The target is 8-oxo-dGTP diphosphatase from Chlorobiaceae, an enzyme that clears oxidized nucleotides before they can be built into DNA; the sequence here may be one domain of it.

Target sequence: MTHLAEQARFIIDFIIIFSALTTSYHIGNVVCAIIEREGRFLIARRPLGKHLARKWEFPGSKVETGESEAEALERELIEELGVRMEIVERLMPVEHCYADRSLRLIAFHCRIAAGAPNAGEHEELRWIDIGEADDYDFPEADLPILAEYRQKIAASVQSLPGKRRGTA

The site combines a helix, neighbouring strands and the loops around them. The helix offers Glu71, Glu74, Arg75, Ile78 and Glu79, and the loop before it adds Glu64 and Glu67, so this side is largely acidic. The strands bring positive charge at Arg84 and Arg90, and greasy surface at Ile87 and Phe108.

The binder is a nanobody, a single antibody domain, numbered sequentially along its chain.

Starting binder sequence: EVQLVESGGGLVQAGGSLRLSCAASGSTVSDYNVGWYRQAPGKQRVVVASIFTSGRTAYSNSVKGRFTISRDNAKNTVYLQMNSLKPEDTAVYYCWLYGQGQPDYWGQGTQVTVSS

Computed backbone of the complex, before any changes:
Amino acid sequence: MTHLAEQARFIIDFIIIFSALTTSYHIGNVVCAIIEREGRFLIARRPLGKHLARKWEFPGSKVETGESEAEALERELIEELGVRMEIVERLMPVEHCYADRSLRLIAFHCRIAAGAPNAGEHEELRWIDIGEADDYDFPEADLPILAEYRQKIAASVQSLPGKRRGTA
Amino acid sequence: EVQLVESGGGLVQAGGSLRLSCAASGSTVSDYNVGWYRQAPGKQRVVVASIFTSGRTAYSNSVKGRFTISRDNAKNTVYLQMNSLKPEDTAVYYCWLYGQGQPDYWGQGTQVTVSS
């Protein structure tokens, strides 16, 4: 199970880089987490020695057969970070097309309910503010997710009565 | 009143096995997700395993393949079978119930010490 999920992530990454003109397949649903804490969110750096080394990503996993989106996400966060999360909101699904494959990516706005994130197998974990996101190199599939999250934060600030709290 | 009682901890040599138990009263464990977390001295808490209401399980990478979480609904008890124990598994282990839109419940913990 863990090997399959890790292989799915590596396959997606390498397809972007090494794909030639081929017939496109939909490889299924992938979930990822925007883990928020105190107005910042968590990003994880890919390990050195990989082709896409040093790119930043949201923690995520392919949804396995018989598994709900929430279970897949909680499984990934336990496996990779050692945390339990609470889902705040499911974001708009993104269909993303590579040269020979496509996938459906579903991000969840989450908060940590138990545990503290451990880098584990990631090179580095970092808490960033959304205004810093442009300083980091994200995979192209993640960019619509960042855009929606940025709009969600902006709308929350504008909808506050009198903007008395001044926070997102 | 929901109460959780952990037991089964102790001192064991590296490579050994222990089975932790989490007996619940005042609730039905099958209505909750149930997790185990641990805290080593001077370290932050980490979640090591969970069993969901669906019966599916999740494990941290540090314990996957060595630990098995299970649920016995007749005894209202959740277990953590810990095999191939390592010194880095030394910690206080806590079970806790979560989900159901209810507050979380957790026990007092049980010490596991793995000697090299």

In the starting model, binder Phe52 lies against target Glu71 and Glu74, binder Arg56 pairs with Glu64 and Glu67, and binder Asp104 pairs with Arg84. Binder Val47 covers Ile78, Val83 and nearby residues. All structures and binding effects here are computed estimates, and only experiments could confirm them.

Each variant is compared with the reference, meaning the best design so far.

## Variant 1: D104E

Problem: Binder Asp104, in CDR3, forms a salt bridge with target Arg84. The swap to glutamate keeps the negative charge and lengthens the side chain. What does the extra length do?

Solution: Predicted affinity is higher, and this variant becomes the reference. Glu104 keeps the salt bridge, and binder Tyr37 gains a hydrogen bond to Arg84, while binder Trp96 loses its packing there. The longer acid probably suits Arg84 a little better, since the charge is unchanged.

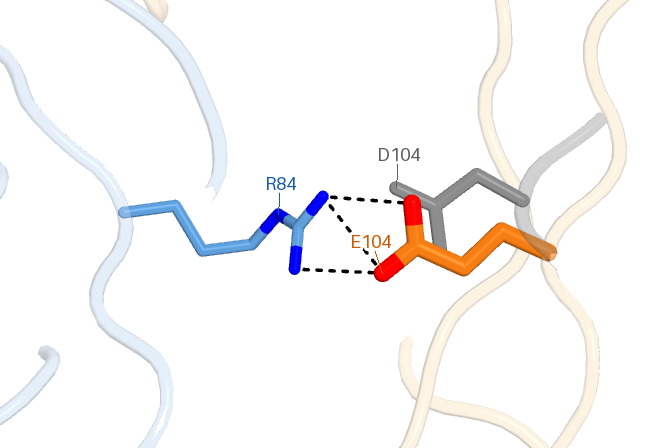
Close-up of D104E, with the old side chain in gray, the new one in orange and target Arg84 in blue. Each close-up shows one of several predicted models, with close polar atoms joined by dashes; a bond that most other predictions lack is treated as absent in the text.

## Variant 2: Y59A

Problem: Binder Tyr59, in CDR2, only grazes target Ile78 and Glu79. The swap to alanine removes nearly all of its side chain. How much does the interface depend on that ring?

Solution: The swap is predicted to be harmless, with affinity about level, and the reference stays. Ala59 grazes the same two residues. The likely reason is that the tyrosine had little contact to lose.

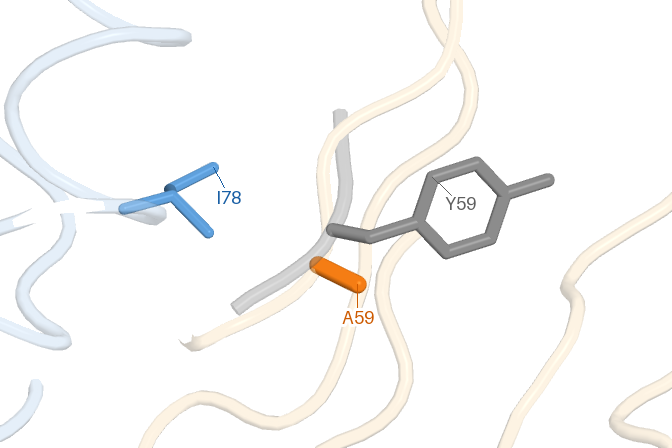
Close-up of Y59A beside target Ile78.

## Variant 3: E104W

Problem: Binder Glu104 holds its salt bridge with target Arg84. Tryptophan is large and aromatic but carries no charge. Can bulk stand in for the acid?

Solution: Predicted binding is greatly reduced, so Glu104 remains. Trp104 merely skims Arg84, and a new backbone pairing between binder Val47 and target Gly82 does not make up for it. The missing negative charge is the probable cause.

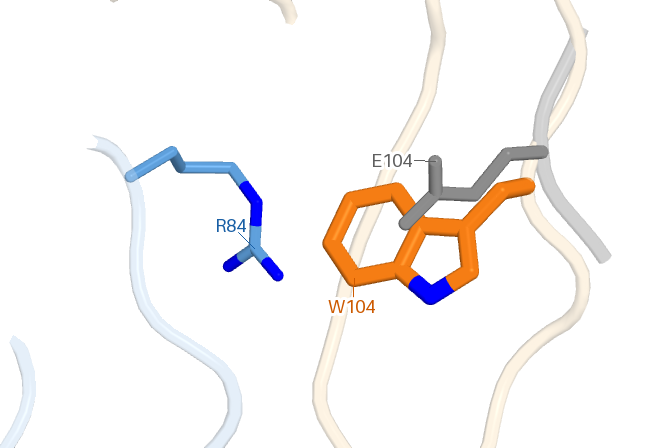
Close-up of E104W beside target Arg84.

## Variant 4: E104Y

Problem: The same salt bridge to target Arg84 is at stake, but now Glu104 becomes tyrosine, an aromatic residue with a polar hydroxyl. Is that polarity enough?

Solution: This one is predicted to be harmful, by a clear margin, and the reference is kept. Tyr104 finds no lasting contact with the target. Binder Gln44, Arg45 and Val47 gain contacts with Ala116 and Gly82, yet these do not compensate. Again, a neutral side chain seems a poor partner for Arg84.

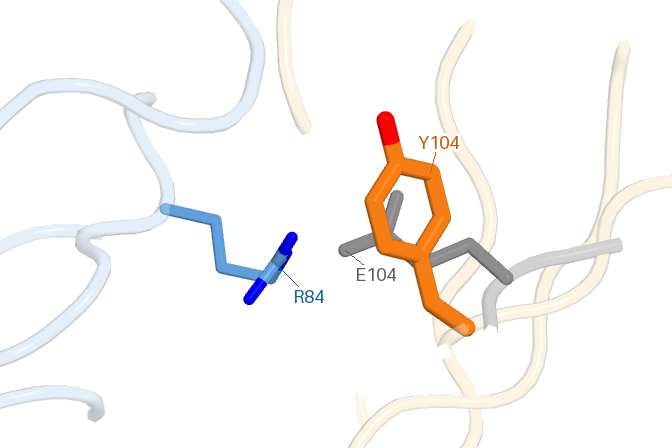
Close-up of E104Y beside target Arg84.

## Variant 5: F52Y

Problem: Binder Phe52, in CDR2, lies against target Glu71 and Glu74 on the helix. Tyrosine keeps the ring and adds a hydroxyl. Does this small change matter?

Solution: Predicted affinity is far lower, and Phe52 stays. Tyr52 still packs against both glutamates, and binder Gln44, Arg45 and Val47 even gain contacts. Binder Tyr37 does lose its hydrogen bond to Arg84, which may contribute, but the contacts do not fully explain so large a drop.

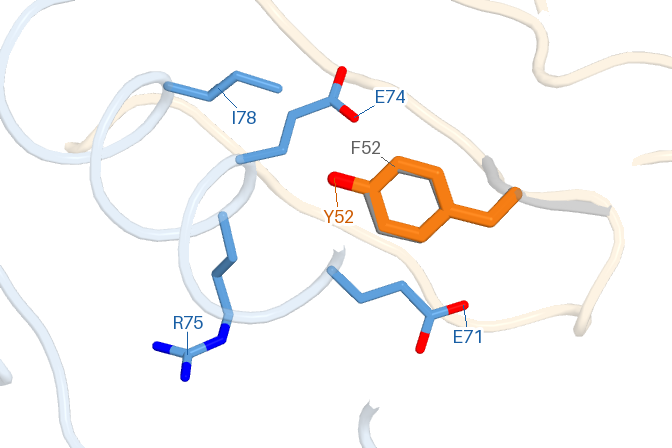
Close-up of F52Y near target Glu71, Glu74, Arg75 and Ile78, with the old binder laid onto the new pose.

## Variant 6: R56L

Problem: In the reference, binder Arg56, in CDR2, hydrogen-bonds to the backbone of target Thr65 and Gly66 and packs against Gly66 and Glu67. Leucine is greasy and uncharged. What happens on this acidic loop?

Solution: Predicted binding is reduced, and the arginine is retained. Leu56 keeps only its packing against Glu67. The loss probably reflects the missing positive charge and hydrogen bonds, which a greasy side chain cannot replace.

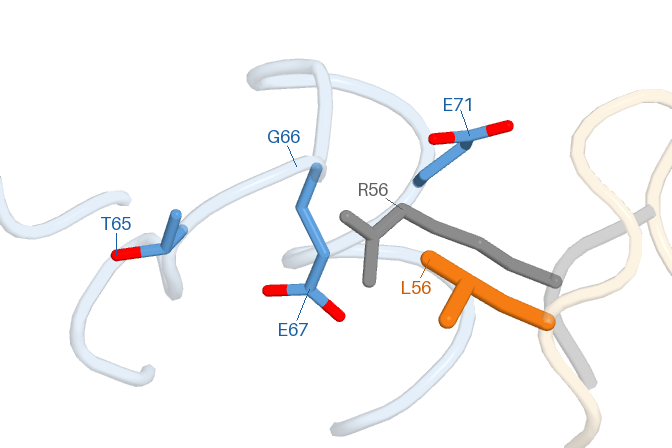
Close-up of R56L near target Thr65, Gly66, Glu67 and Glu71.

## Variant 7: F52A, Y59F, E104P

Problem: Three swaps arrive together. Binder Phe52 packs against target Glu71 and Glu74, Tyr59 skims Ile78 and Glu79, and Glu104 pairs with Arg84. They become alanine, phenylalanine and proline. Can the interface absorb all three?

Solution: The combination is predicted to be very harmful, and none of it is carried forward. The model cannot place this binder reliably, so its new contacts cannot be read. Losing both the ring at 52 and the charge at 104 may well hurt, but the three effects cannot be separated.

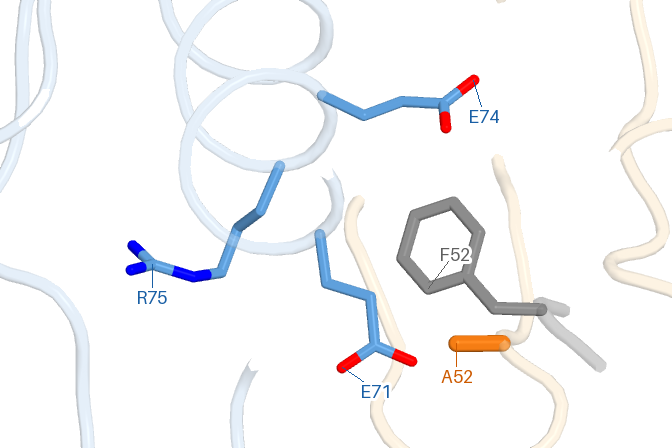
Close-up of F52A near target Glu71, Glu74 and Arg75.

## Variant 8: Q100W

Problem: Binder Gln100, in CDR3, makes only slight contact with target Ile87. Tryptophan offers a broad aromatic surface instead. Does this patch welcome it?

Solution: Predicted binding is improved, and Trp100 joins the reference. It packs against Ala70, Ile87, Arg90 and Phe108. There is a cost elsewhere: binder Asn61 and Lys64 lose polar contacts with Glu79, and binder Tyr98 its packing on Glu74. A large aromatic side chain likely suits this mostly greasy patch better than a polar one.

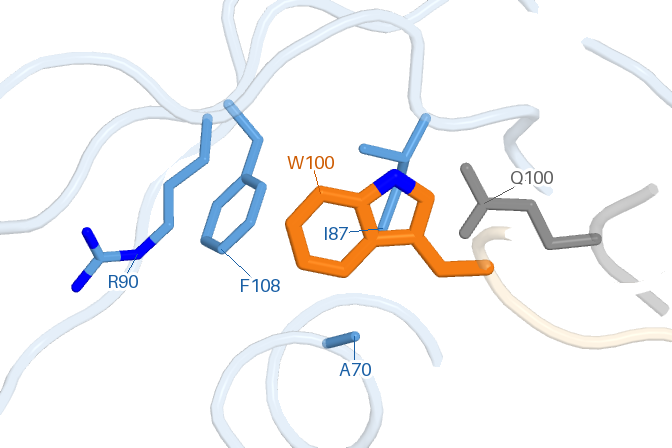
Close-up of Q100W near target Ala70, Ile87, Arg90 and Phe108.

## Variant 9: N33S, G99Q, Q102S

Problem: Binder Asn33, in CDR1, just brushes target Glu71, while Gly99 and Gln102, in CDR3, have no steady contact. They become serine, glutamine and serine. What do three changes at such quiet positions do?

Solution: Predicted affinity is higher, and all three swaps enter the reference. Ser33 hydrogen-bonds to Glu74, while Gln99 and Ser102 still make no steady contact. Binder Arg45, Trp96 and Tyr98 also gain contacts. The new bond to Glu74 may help, but this variant alone cannot say which swap matters.

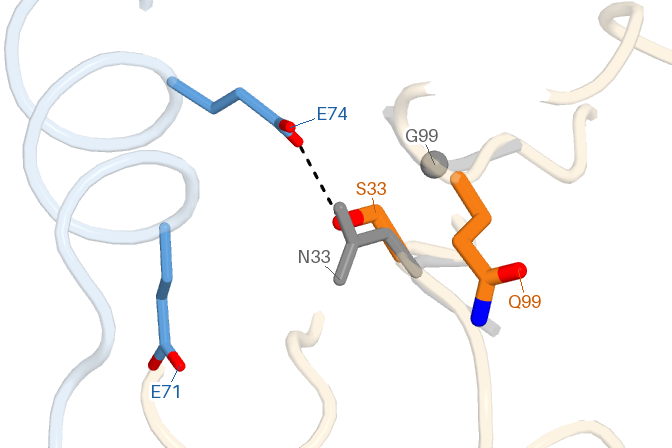
Close-up of N33S and G99Q near target Glu71 and Glu74.

## Variant 10: S54R

Problem: Binder Ser54, in CDR2, hydrogen-bonds to target Glu71. Arginine is much larger and positively charged, with acidic residues nearby. Does the charge pay off?

Solution: Predicted binding is essentially unchanged, so Ser54 stays. Arg54 packs on Gly66 rather than bonding to Glu71. The backbone of binder Thr53 now hydrogen-bonds to Glu71, and binder Arg56 gains a salt bridge with Glu67 but loses its bond to the Thr65 backbone. These gains and losses plausibly balance.

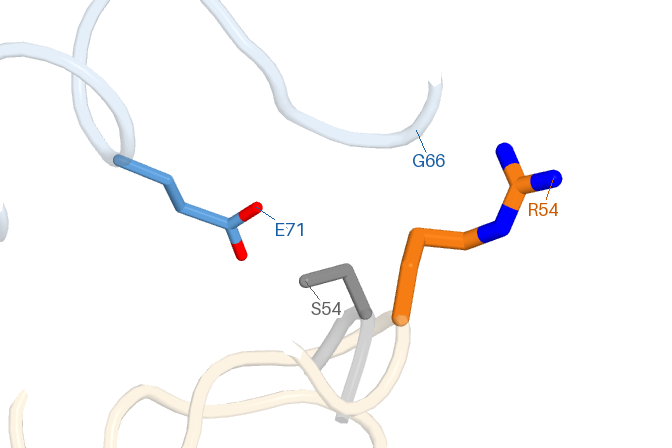
Close-up of S54R near target Gly66 and Glu71.

## Variant 11: E104N

Problem: Binder Glu104 still pairs with target Arg84. Asparagine is polar but neutral. Will hydrogen bonding do instead of charge?

Solution: The swap is predicted to be harmful, and the reference holds. Asn104 turns to Glu86 with a hydrogen bond. Binder Ser33 picks up hydrogen bonds to Arg84, but the salt bridge is gone, and its loss is the likeliest reason.

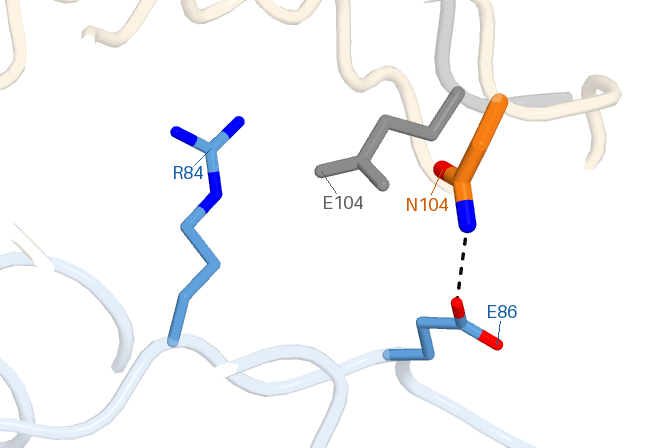
Close-up of E104N near target Arg84 and Glu86.

## Variant 12: S33N

Problem: Binder Ser33 hydrogen-bonds to target Glu74. This swap restores asparagine there while Gln99 and Ser102 stay. How much rests on the serine?

Solution: Predicted affinity is far lower, so Ser33 remains. Asn33 has no steady contact. Binder Tyr98 now bonds to Glu74 but lets go of the Ile87 backbone, and binder Trp100 no longer packs on Arg90. In this setting serine clearly beats asparagine, perhaps because the smaller side chain fits better.

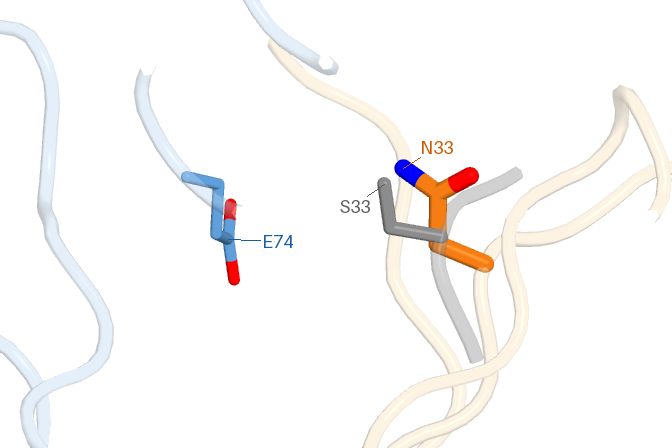
Close-up of S33N beside target Glu74.

## Variant 13: W100V

Problem: Binder Trp100 packs against target Ile87, Arg90 and Phe108. Valine is also greasy, but small and not aromatic. Is greasiness alone sufficient?

Solution: Predicted binding is sharply reduced, and the tryptophan stays. Val100 reaches only Ile87. Size, and perhaps aromaticity, appears to matter as well as greasiness.

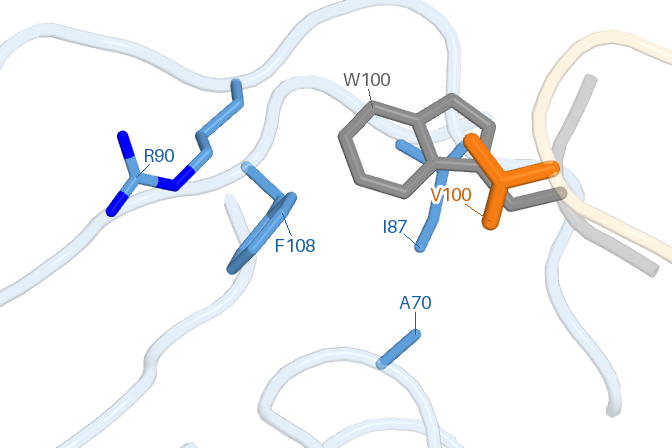
Close-up of W100V near target Ala70, Ile87, Arg90 and Phe108.

## Variant 14: S50Q

Problem: Binder Ser50, in CDR2, lightly touches target Ile78. Glutamine is longer and still polar. Does reaching further help?

Solution: It is predicted to be strongly harmful, and Ser50 is kept. Gln50 does pack on Ile78, but binder Ser33, Arg45 and Tyr98 lose their hydrogen bonds to Glu74, Ala113 and Ile87. The bulkier side chain probably disturbs its neighbours.

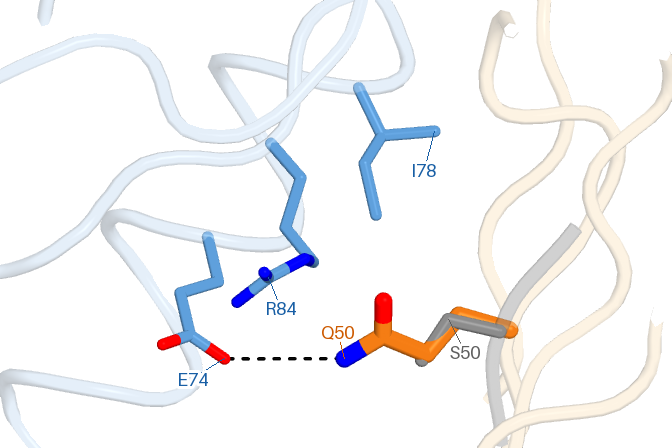
Close-up of S50Q near target Glu74, Ile78 and Arg84.

## Variant 15: S54L

Problem: Binder Ser54 and its hydrogen bond to target Glu71 are tested again, this time with greasy leucine. Does losing polarity here carry a price?

Solution: No real change in affinity is predicted, and the reference stands. Leu54 packs on Gly66, the backbone of binder Thr53 bonds to Glu71, and binder Arg56 gains a salt bridge with Glu67. Those contacts may offset the lost serine bond.

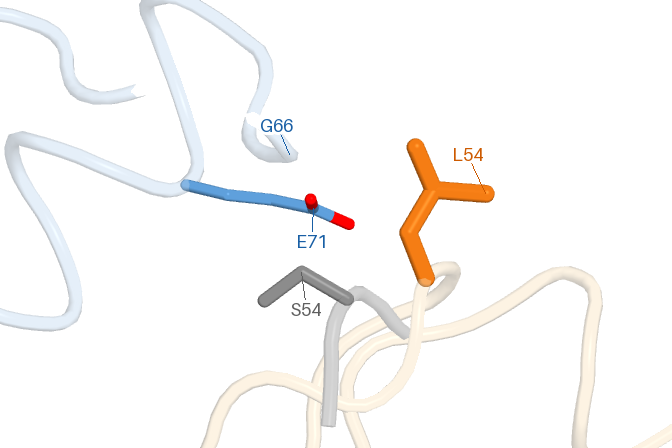
Close-up of S54L near target Gly66 and Glu71.

## Variant 16: D31S, W100P, E104D

Problem: Binder Asp31, in CDR1, has no steady contact, Trp100 covers target Ile87, Arg90 and Phe108, and Glu104 pairs with Arg84. They become serine, proline and aspartate. What does the trio do?

Solution: Predicted affinity is much lower, and nothing is carried forward. Asp104 keeps the salt bridge, but Pro100 touches nothing steadily, the binder shifts on the target, and binder Ser33 and Tyr37 lose their bonds. The missing aromatic surface is a plausible cause, though the swaps are not separated.

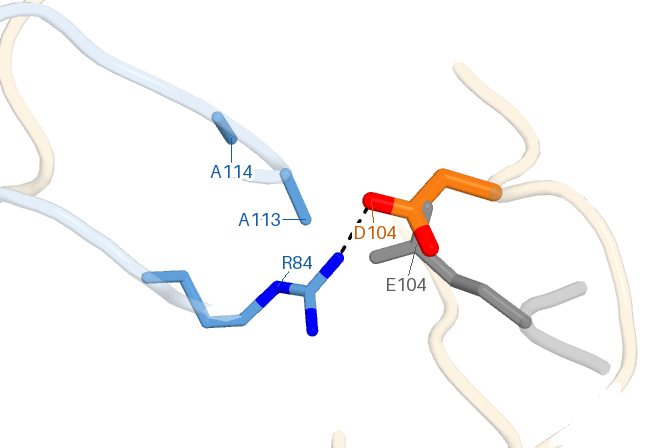
Close-up of E104D near target Arg84, Ala113 and Ala114.

## Variant 17: T53S, A58V, W100P

Problem: Binder Thr53 skims target Glu71, Ala58 packs on Arg75, Ile78 and Glu79, and Trp100 covers its patch. They become serine, valine and proline. How does this set fare?

Solution: Predicted binding is reduced, and the reference is unchanged. Ser53 still skims Glu71, Val58 loses Arg75, and Pro100 keeps Ile87 and touches Ala70 but misses Arg90 and Phe108. The smaller surface at 100 may weigh most, but the combination leaves that open.

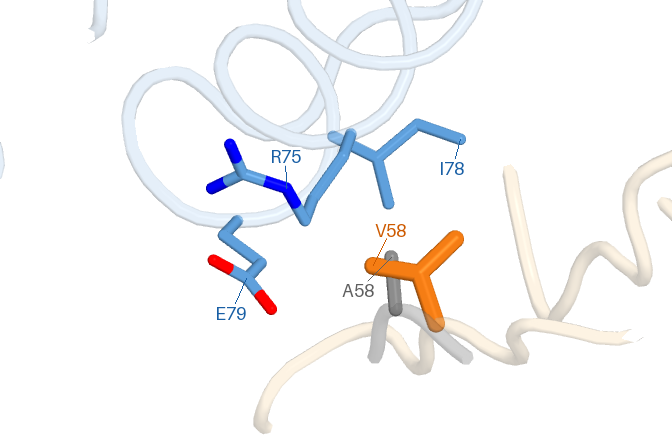
Close-up of A58V near target Arg75, Ile78 and Glu79.

## The final design

The best design overall is the reference set by variant 9, carrying D104E, Q100W, N33S, G99Q and Q102S. Its predicted affinity is far higher than that of the starting binder.

Final binder sequence: EVQLVESGGGLVQAGGSLRLSCAASGSTVSDYSVGWYRQAPGKQRVVVASIFTSGRTAYSNSVKGRFTISRDNAKNTVYLQMNSLKPEDTAVYYCWLYQWGSPEYWGQGTQVTVSS

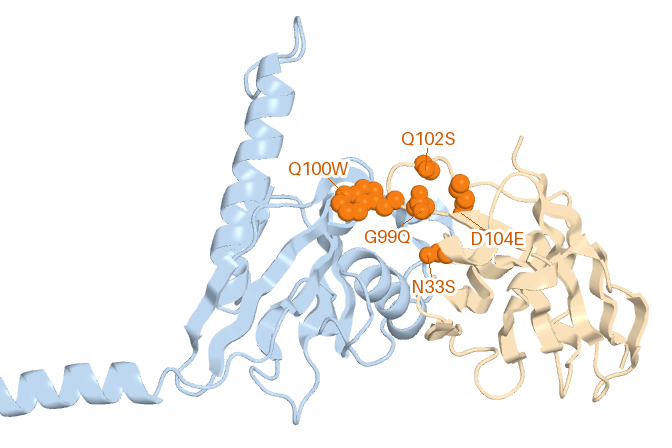
The whole final complex, with the target in pale blue, the binder in pale orange and the side chains that differ from the start as orange spheres.

## What this target wants from a binder

The predictions favor an acid at binder position 104, facing target Arg84. Glutamate does better than aspartate in the one direct comparison, and tryptophan, tyrosine and asparagine all lose ground.

At position 100, they favor a large aromatic side chain against Ile87, Arg90 and Phe108. Tryptophan beats glutamine and valine; proline appears only in losing combinations, so its own effect is uncertain.

Against the acidic helix and loop, they favor arginine over leucine at 56, phenylalanine over tyrosine at 52, and serine over asparagine at 33. The preference at 52 is strong but poorly explained. Position 50 should stay small, since glutamine there costs a lot.

Positions 54 and 59 are more forgiving: arginine or leucine at 54, and alanine at 59, change little. The separate contributions of Gln99 and Ser102 remain unknown.

Above all, the predictions advise against giving up the charge facing Arg84 or the broad aromatic surface at 100, and against assuming that a new contact makes up for a lost one.